Minibinder variants against a tail assembly chaperone

Target, a tail assembly chaperone or one domain of it: MVRTITVDGKEVTFRASAAIPRMYRMKFRRDIMQDMREIDQATRGRSIPPRLLEAFENMAFLMAKHADPKGVPDTVEAWLDGFETFSIYEIFPIIAELWAVNMETVADSKKKFAAANGK

Starting binder, 71 residues: SYVEIIEIIIRIAEVFIQDLEEEIEELEEKLEETDDPEEQEELEEKIEKLRRIIEILESFKEYLEEVIEEQ

Modelled complex:
């Protein structure tokens, strides 16, 4: 699943796939689902810790790197430094949708496989 | 579960919207206190940008709520 948006007059492409959770663990030494559960717990206190924003920045970076491995720098810091006006609030719906749709696509693929073999 | 992931995303969007609404309120107070036209223009542009982001987040939340209802 791929999405392209404009940031600072530049097109940025994001790509999600089944590889994202593994890339997240290898790059950041954290589990993406555990991070999301911690973020969900924080929503009860209506407090946004810096790590919440960082987690979405990290996901955005991985999806951008996944879409354009040669064009996106090797670190989140170098990638973010390339933007004058970066807002995680603007990017969040795109990254969240890509993540959610990727999970739906995996389930749909399993459903198609099961249906083909059940008949 | 897919539904649980969507519900987490909705709750995060709600917190983001609340945070941005609070920031707008603070900026509106600064706008009322300044007489500098250049600062007024900068504050108005920032407020407008934040309002557009809130509209995006609200529309996204509505979309996700519809997705859950269809599951």
């Amino acid at each position: 699943m791929v999405r392209t948006i404009t940031v600072d007059g530049k097109e940025v492409t994001f790509r999600a796939s089944a590889a994202i959770p593994r890339m997240y663990r290898m790059k950041f030494r954290r589990d993406i689902m555990q991070d999301m559960r911690e973020i969900d717990q924080a929503t009860r206190g209506r407090s946004i810790p810096p790590r919440l924003l960082e987690a979405f920045e990290n996901m955005a970076f991985l999806m951008a790197k996944h879409a354009d491995p040669k064009g996106v720098p090797d670190t989140v810091e170098a990638w973010l430094d390339g933007f004058e006006t970066f807002s995680i609030y603007e990017i969040f719906p795109i990254i969240a949708e890509l993540w959610a749709v990727n999970m739906e696509t995996v389930a749909d693929s399993k459903k198609k496989f099961a249906a083909a073999n059940g008949k | 579960s897919y539904v649980e992931i969507i519900e987490i995303i909705i709750r995060i969007a709600e917190v983001f919207i609340q945070d941005l609404e609070e920031e707008i309120e603070e900026l509106e107070e600064k706008l009322e206190e300044t007489d500098d036209p250049e600062e007024q223009e900068e504050l108005e542009e920032k407020i407008e940008k934040l309002r557009r982001i809130i509209e995006i987040l609200e529309s996204f939340k509505e979309y996700l709520e519809e997705v859950i209802e269809e599951q």

The site was a largely helical surface of the target. Its hydrophobic residues included Met36, Ile39, Leu52, Leu53, Phe56, Tyr89, Phe92, Pro93 and Ala96, alongside polar ones such as Asp40, Thr43 and Glu90 and the loop residues Asp8, Glu84 and Phe86. The starting binder met it with two helices, the first contributing residues from Tyr2 to Leu20 and the second Ile53, Leu57 and Phe60.

All structures and binding outcomes here were computed, not measured. Each variant was made from the incumbent, the best design up to that point, and compared with it. Swaps always refer to the binder.

F16V with L20I gave a poorer predicted binder. The binder's Phe16 had reached the target's Ile48, Leu52, Leu53, Tyr89 and Phe92, whereas valine reached only Ile48 and Tyr89. Isoleucine at 20 kept leucine's contact with the target's Tyr89, so the missing ring was the likelier cause. The starting design remained the incumbent.

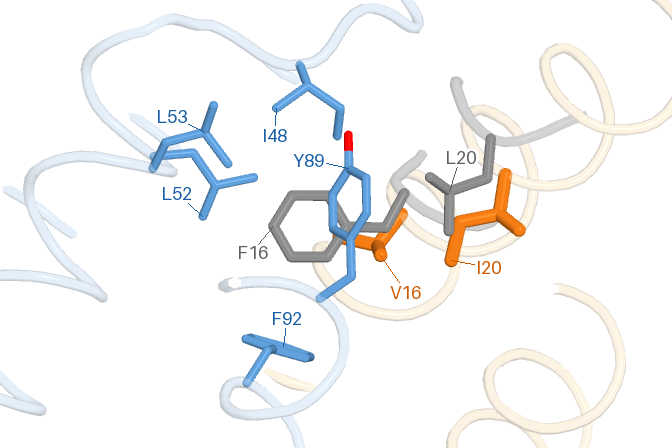
F16V and L20I by the target's Ile48, Leu52, Leu53, Tyr89 and Phe92, with old side chains gray, new ones orange and target residues blue. Only one of the repeated predictions is pictured each time, with dashes for its possible hydrogen bonds; only those that persist from model to model count as bonds in the text.

With I12V and F16N, the modelled interaction got much weaker, and the binder could not be placed with confidence. Its Ile12 had rested against the target's Ile39, Phe56 and Phe92, one turn from its own Phe16. Shrinking one and making the other polar probably took too much out of the hydrophobic contact.

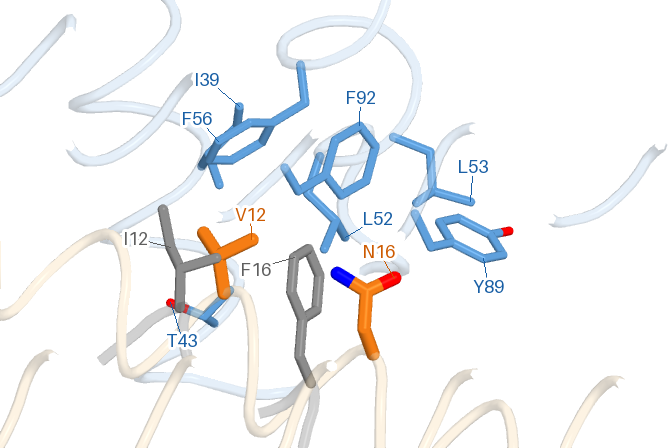
I12V and F16N near the target's Ile39, Leu52, Phe56, Tyr89 and Phe92.

I9T with L57N left predicted binding about unchanged. Threonine at 9 kept the target's Phe92 but lost Ala96 and Trp99. Asparagine at 57 gave up leucine's packing on the target's Phe92 and Pro93 and formed a hydrogen bond to the backbone of Tyr89, which may have compensated. Neither swap was kept.

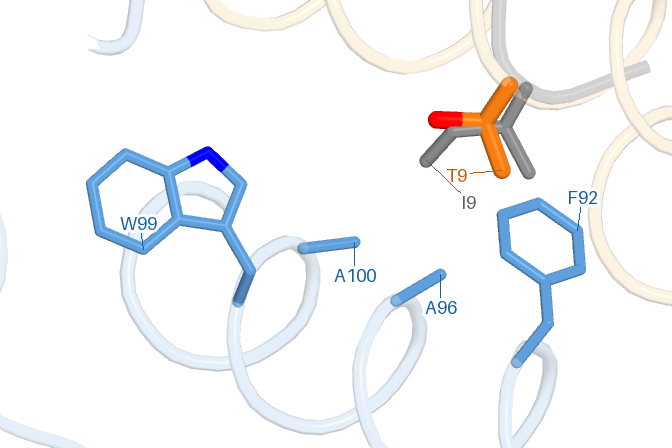
I9T beside the target's Phe92, Ala96, Trp99 and Ala100.

The pair F16V and I53Y was expected to hurt. Valine at 16 touched only the target's Tyr89, and the binder's Asp19 lost its hydrogen bond to that residue. Tyrosine at 53 added the target's Ser87 to isoleucine's contacts with Tyr89 and Glu90, but this apparently did not make up for the losses on the first helix.

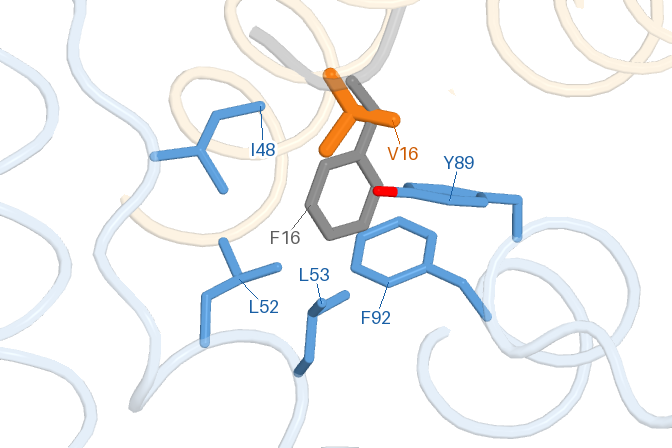
F16V among the target's Ile48, Leu52, Leu53, Tyr89 and Phe92.

Under F16S and K49V, the modelled interface deteriorated sharply and no reliable arrangement emerged. The binder's Lys49 had only grazed the target's Thr85 and Glu90. The more plausible culprit was serine, which is small and polar and could hardly cover the hydrophobic patch that phenylalanine had occupied.

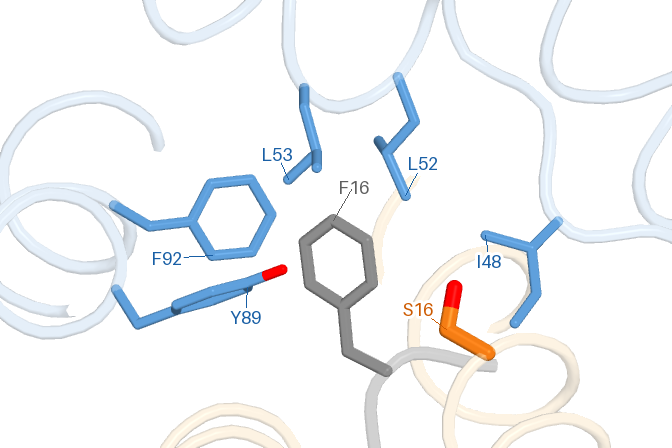
F16S with the target's Ile48, Leu52, Leu53, Tyr89 and Phe92.

F16I with Q18D made little difference to predicted binding and was not carried forward. Isoleucine at 16 held the target's Tyr89 and Phe92, while aspartate at 18 lost glutamine's faint contact with Arg46. Elsewhere, the binder's Lys49 gained salt bridges to the target's Asp8 and Glu84, and the binder's Glu23 met the target's Phe86. These gains may have offset the smaller side chain at 16.

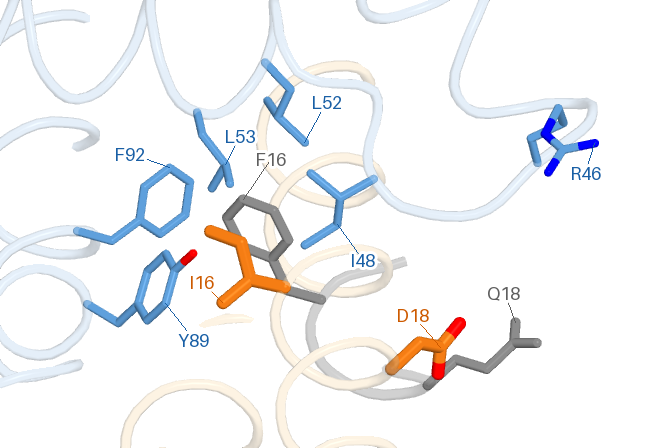
F16I and Q18D near the target's Arg46, Ile48, Leu52, Tyr89 and Phe92.

The variant carrying F16Y and L20A was a poorer predicted binder, with an uncertain placement on the target. Tyrosine kept the ring but brought a hydroxyl to a mostly nonpolar patch, and alanine was probably too short to reach the target's Tyr89 as leucine had. Either could have been responsible.

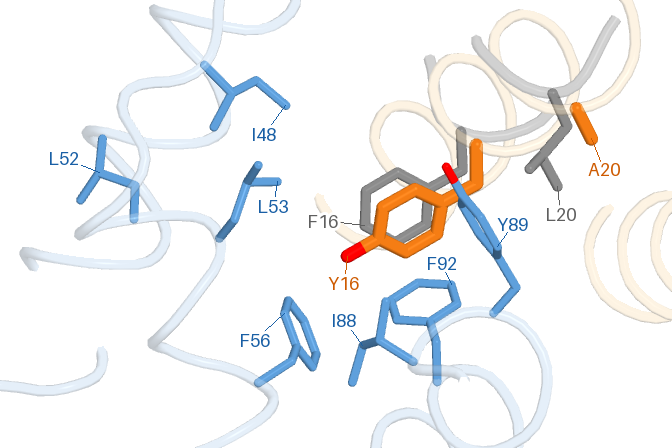
F16Y and L20A by the target's Leu52, Leu53, Phe56, Tyr89 and Phe92.

R11K with L20H was expected to hurt badly, and no dependable complex was modelled. The binder's Arg11 had formed a salt bridge with the target's Asp40, which lysine could in principle also do. Suspicion therefore fell more on histidine, a polar replacement for the leucine lying against the target's Tyr89.

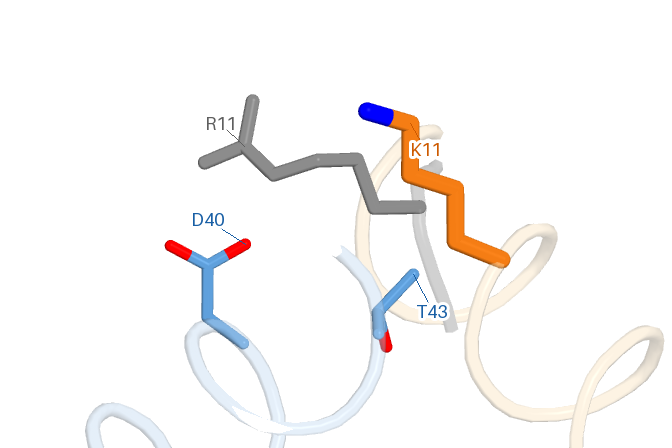
R11K opposite the target's Asp40 and Thr43.

After D19L and L20Y, the modelled interaction got weaker and the binder's position was unclear. Its Asp19 had touched the target's Ile48 and hydrogen-bonded to Tyr89, a bond that a leucine side chain cannot make. Tyrosine at 20 may also have been an awkward fit against that same target residue.

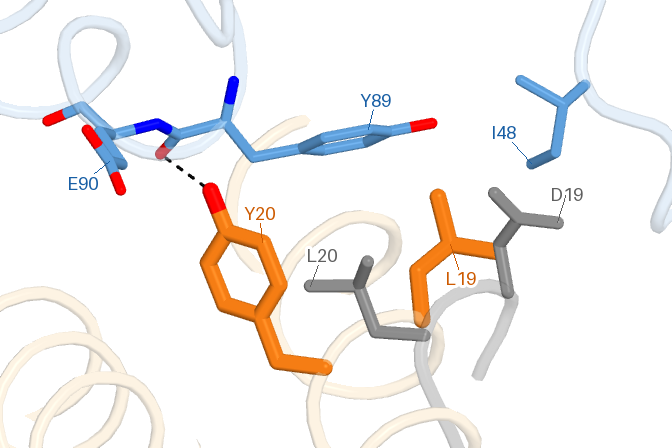
D19L and L20Y next to the target's Ile48, Tyr89 and Glu90.

R11I with A13L came out about level in predicted binding, so the incumbent stayed. Isoleucine at 11 traded the salt bridge with the target's Asp40 for packing on Thr43. Leucine at 13 settled against the target's Phe92, which alanine had only brushed, although the binder's Phe60 lost touch with that ring. The salt bridge thus appeared dispensable, at least in this combination.

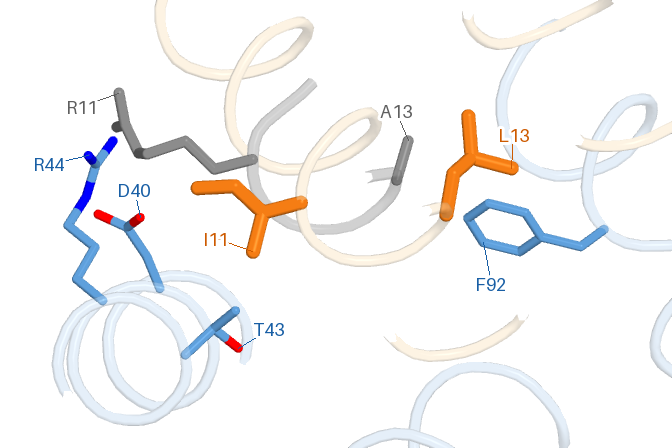
R11I and A13L with the target's Asp40, Thr43, Arg44 and Phe92.

Combining I8V and L57K produced a far poorer predicted binder that found no trustworthy position. Valine shortened a side chain that had lain against the target's Asp40, and lysine put a charge where leucine had covered Phe92 and Pro93. Since neutral asparagine had been tolerated at 57, the charge or length of lysine may have mattered more than polarity alone.

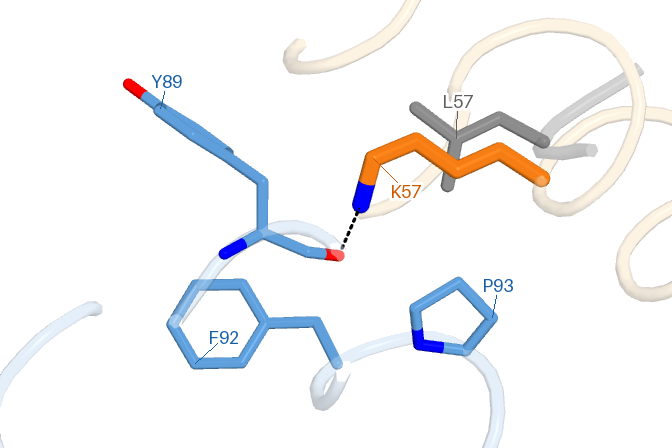
L57K facing the target's Tyr89, Phe92 and Pro93.

I5L and I8H left the modelled interaction about as strong as before and were set aside. Leucine at 5 kept the target's Met103 and exchanged Met33 and Trp99 for Ala100. Histidine at 8 reached beyond the target's Asp40 to Met36 and Ile39, and hydrogen-bonded to the Asp40 backbone. Against those gains, the binder's Asp19 lost its contacts and its Phe16 slipped off the target's Leu52.

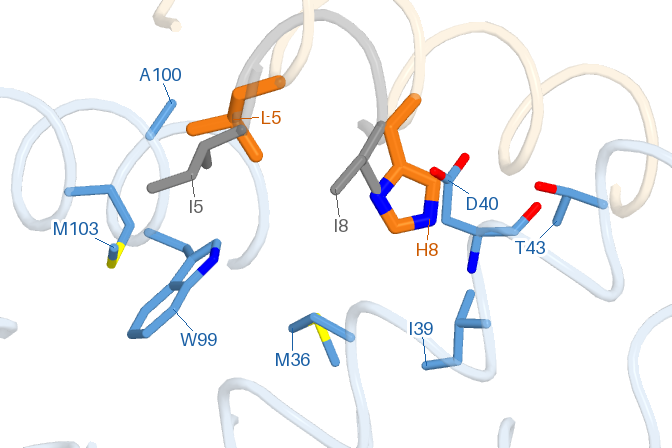
I5L and I8H near the target's Met36, Ile39, Asp40, Ala100 and Met103.

With F16H and L20Q, the modelled interaction got far weaker, and where the binder sat was left in doubt. Both swaps put polar side chains where hydrophobic ones had lain against the target's Tyr89. Histidine kept a ring at 16, but a smaller and more polar one, probably ill suited to the target's Leu52, Leu53 and Phe92.

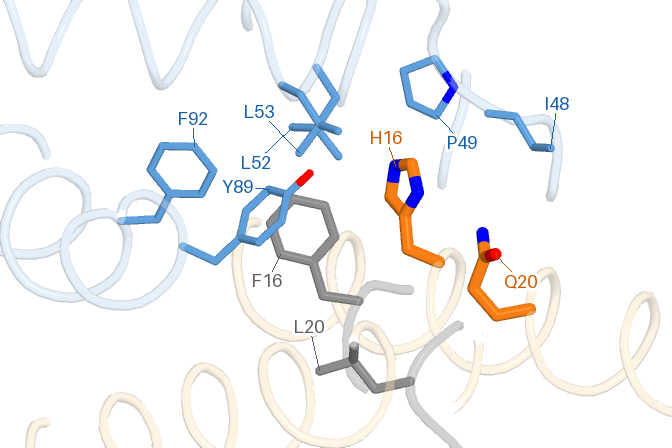
F16H and L20Q by the target's Ile48, Leu52, Leu53, Tyr89 and Phe92.

I12R with A13N made the modelled interface deteriorate severely, leaving no convincing bound arrangement. Arginine brought a long, charged side chain to the spot where isoleucine had met the target's Ile39, Phe56 and Phe92, and asparagine added a polar group beside Phe92. Burying either would probably have been costly.

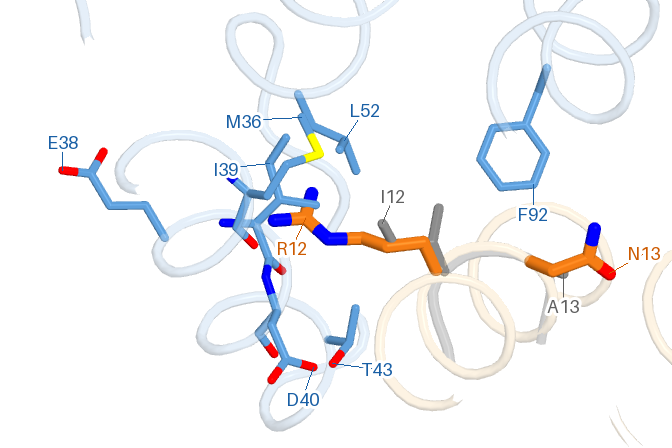
I12R and A13N, laid onto the earlier design's pose, near the target's Met36, Ile39, Asp40, Leu52 and Phe92.

With I8F and R52Y, the modelled interface improved, and this variant became the incumbent. Where isoleucine at 8 had touched only the target's Asp40, phenylalanine also lay against Met36 and Ile39. Tyrosine at 52 just skimmed the target's Glu90, and the arginine it replaced had made no lasting contact. The wider hydrophobic contact at 8 was the likelier source of the gain, though neither swap was tested alone.

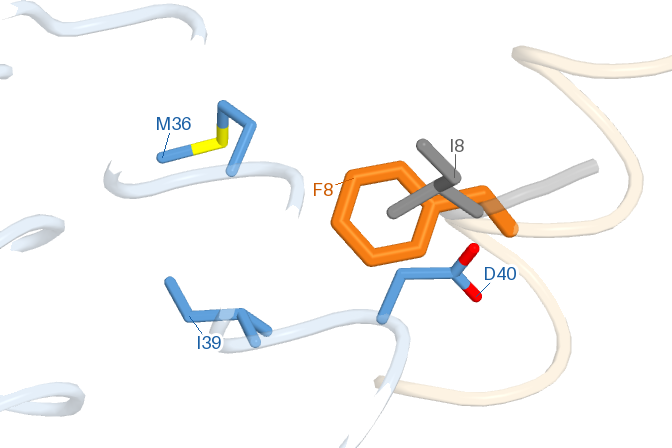
I8F against the target's Met36, Ile39 and Asp40.

On that new background, F8Y and I12M weakened the modelled interaction and were dropped. Tyrosine at 8 kept the target's Met36 and Asp40 but lost Ile39. Methionine at 12 kept the target's Phe92 while moving from Ile39 and Phe56 to Met36 and Leu52. Neither side chain now covered the target's Ile39, which may have contributed to the decline.

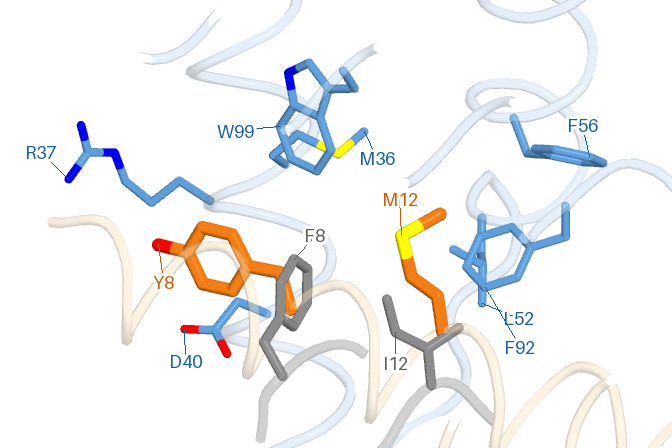
F8Y and I12M near the target's Met36, Asp40, Leu52, Phe56 and Phe92.

The swaps I56L and F60W gave a poorer predicted binder. Position 56 had only glancing contacts before and after. Tryptophan at 60 kept the target's Pro93 and Ala96 but lost Phe92, as did the binder's Ile9 and Ile12. The bulkier ring may have eased both helices away from that residue, and new salt bridges from the binder's Lys49 did not rescue the variant.

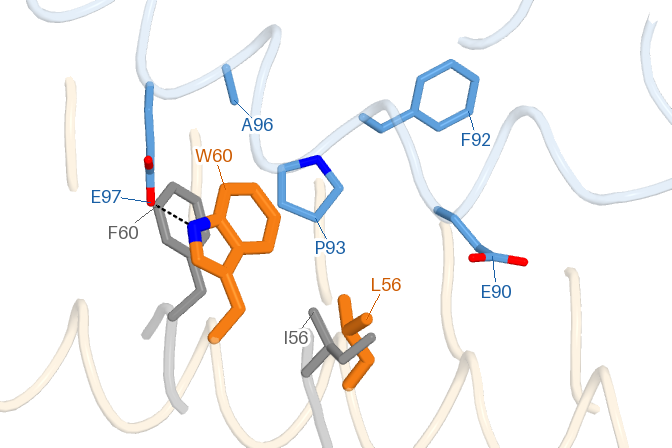
I56L and F60W by the target's Glu90, Phe92, Pro93, Ala96 and Glu97.

L50V with F60Y yielded a far better predicted binder, which took over as the incumbent. Valine at 50 packed against the target's Phe86, whereas leucine had made no consistent contact. Tyrosine at 60 kept phenylalanine's contacts with the target's Phe92, Pro93 and Ala96. The binder's Glu23 also reached the target's Phe86, and its Lys49 paired with the target's Asp8, but both contacts had appeared in variants that gained nothing. The contacts did not fully explain so large a change, and neither swap could be credited alone.

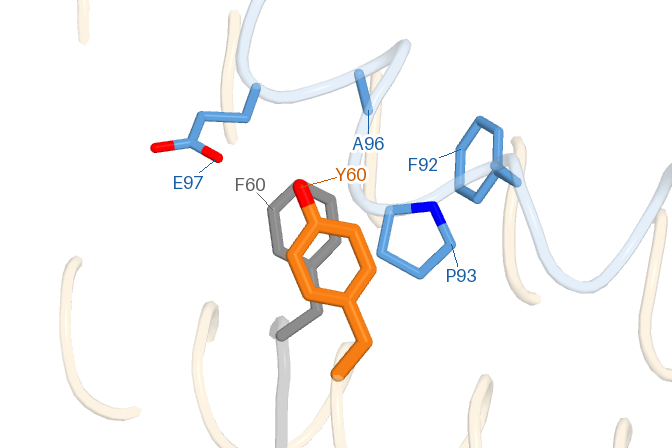
F60Y beside the target's Phe92, Pro93, Ala96 and Glu97.

The best design overall carried I8F, L50V, R52Y and F60Y. It was a far better predicted binder than the start, with a confidently modelled interface.

Final binder: SYVEIIEFIIRIAEVFIQDLEEEIEELEEKLEETDDPEEQEELEEKIEKVRYIIEILESYKEYLEEVIEEQ

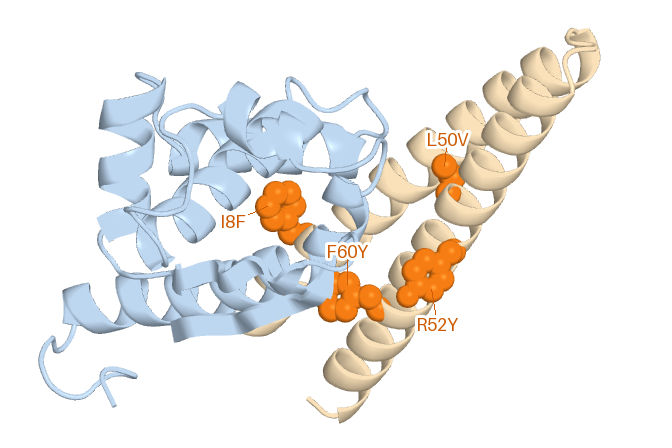
The final complex, with the target pale blue, the binder pale orange and the side chains that differ from the start as orange spheres.

The predictions favored hydrophobic coverage of the target's Phe92 and its neighbors from both binder helices. On the first, that meant phenylalanine at 8 against the target's Met36 and Ile39, isoleucine at 12 against Leu52 and Phe92, phenylalanine at 16 among Leu52, Leu53, Phe56, Tyr89 and Phe92, and leucine at 20 against Tyr89. Isoleucine was the only replacement at 16 seen in a variant that held level. On the second helix, the predictions favored valine at 50 and isoleucine at 53 by the target's Phe86, with leucine at 57 and tyrosine at 60 over Phe92 and Pro93.

Charged side chains suited the rim, where the binder's Arg11 paired with the target's Asp40 and its Lys49 with the target's Asp8 and Glu84, though such bridges did not guarantee a predicted gain. The predictions argued against small or polar residues at binder position 16, replacing its Ile12 or Leu20, positive charge at 12 or 57, and tryptophan at 60. Because every swap came with a partner, each of these preferences remained an inference.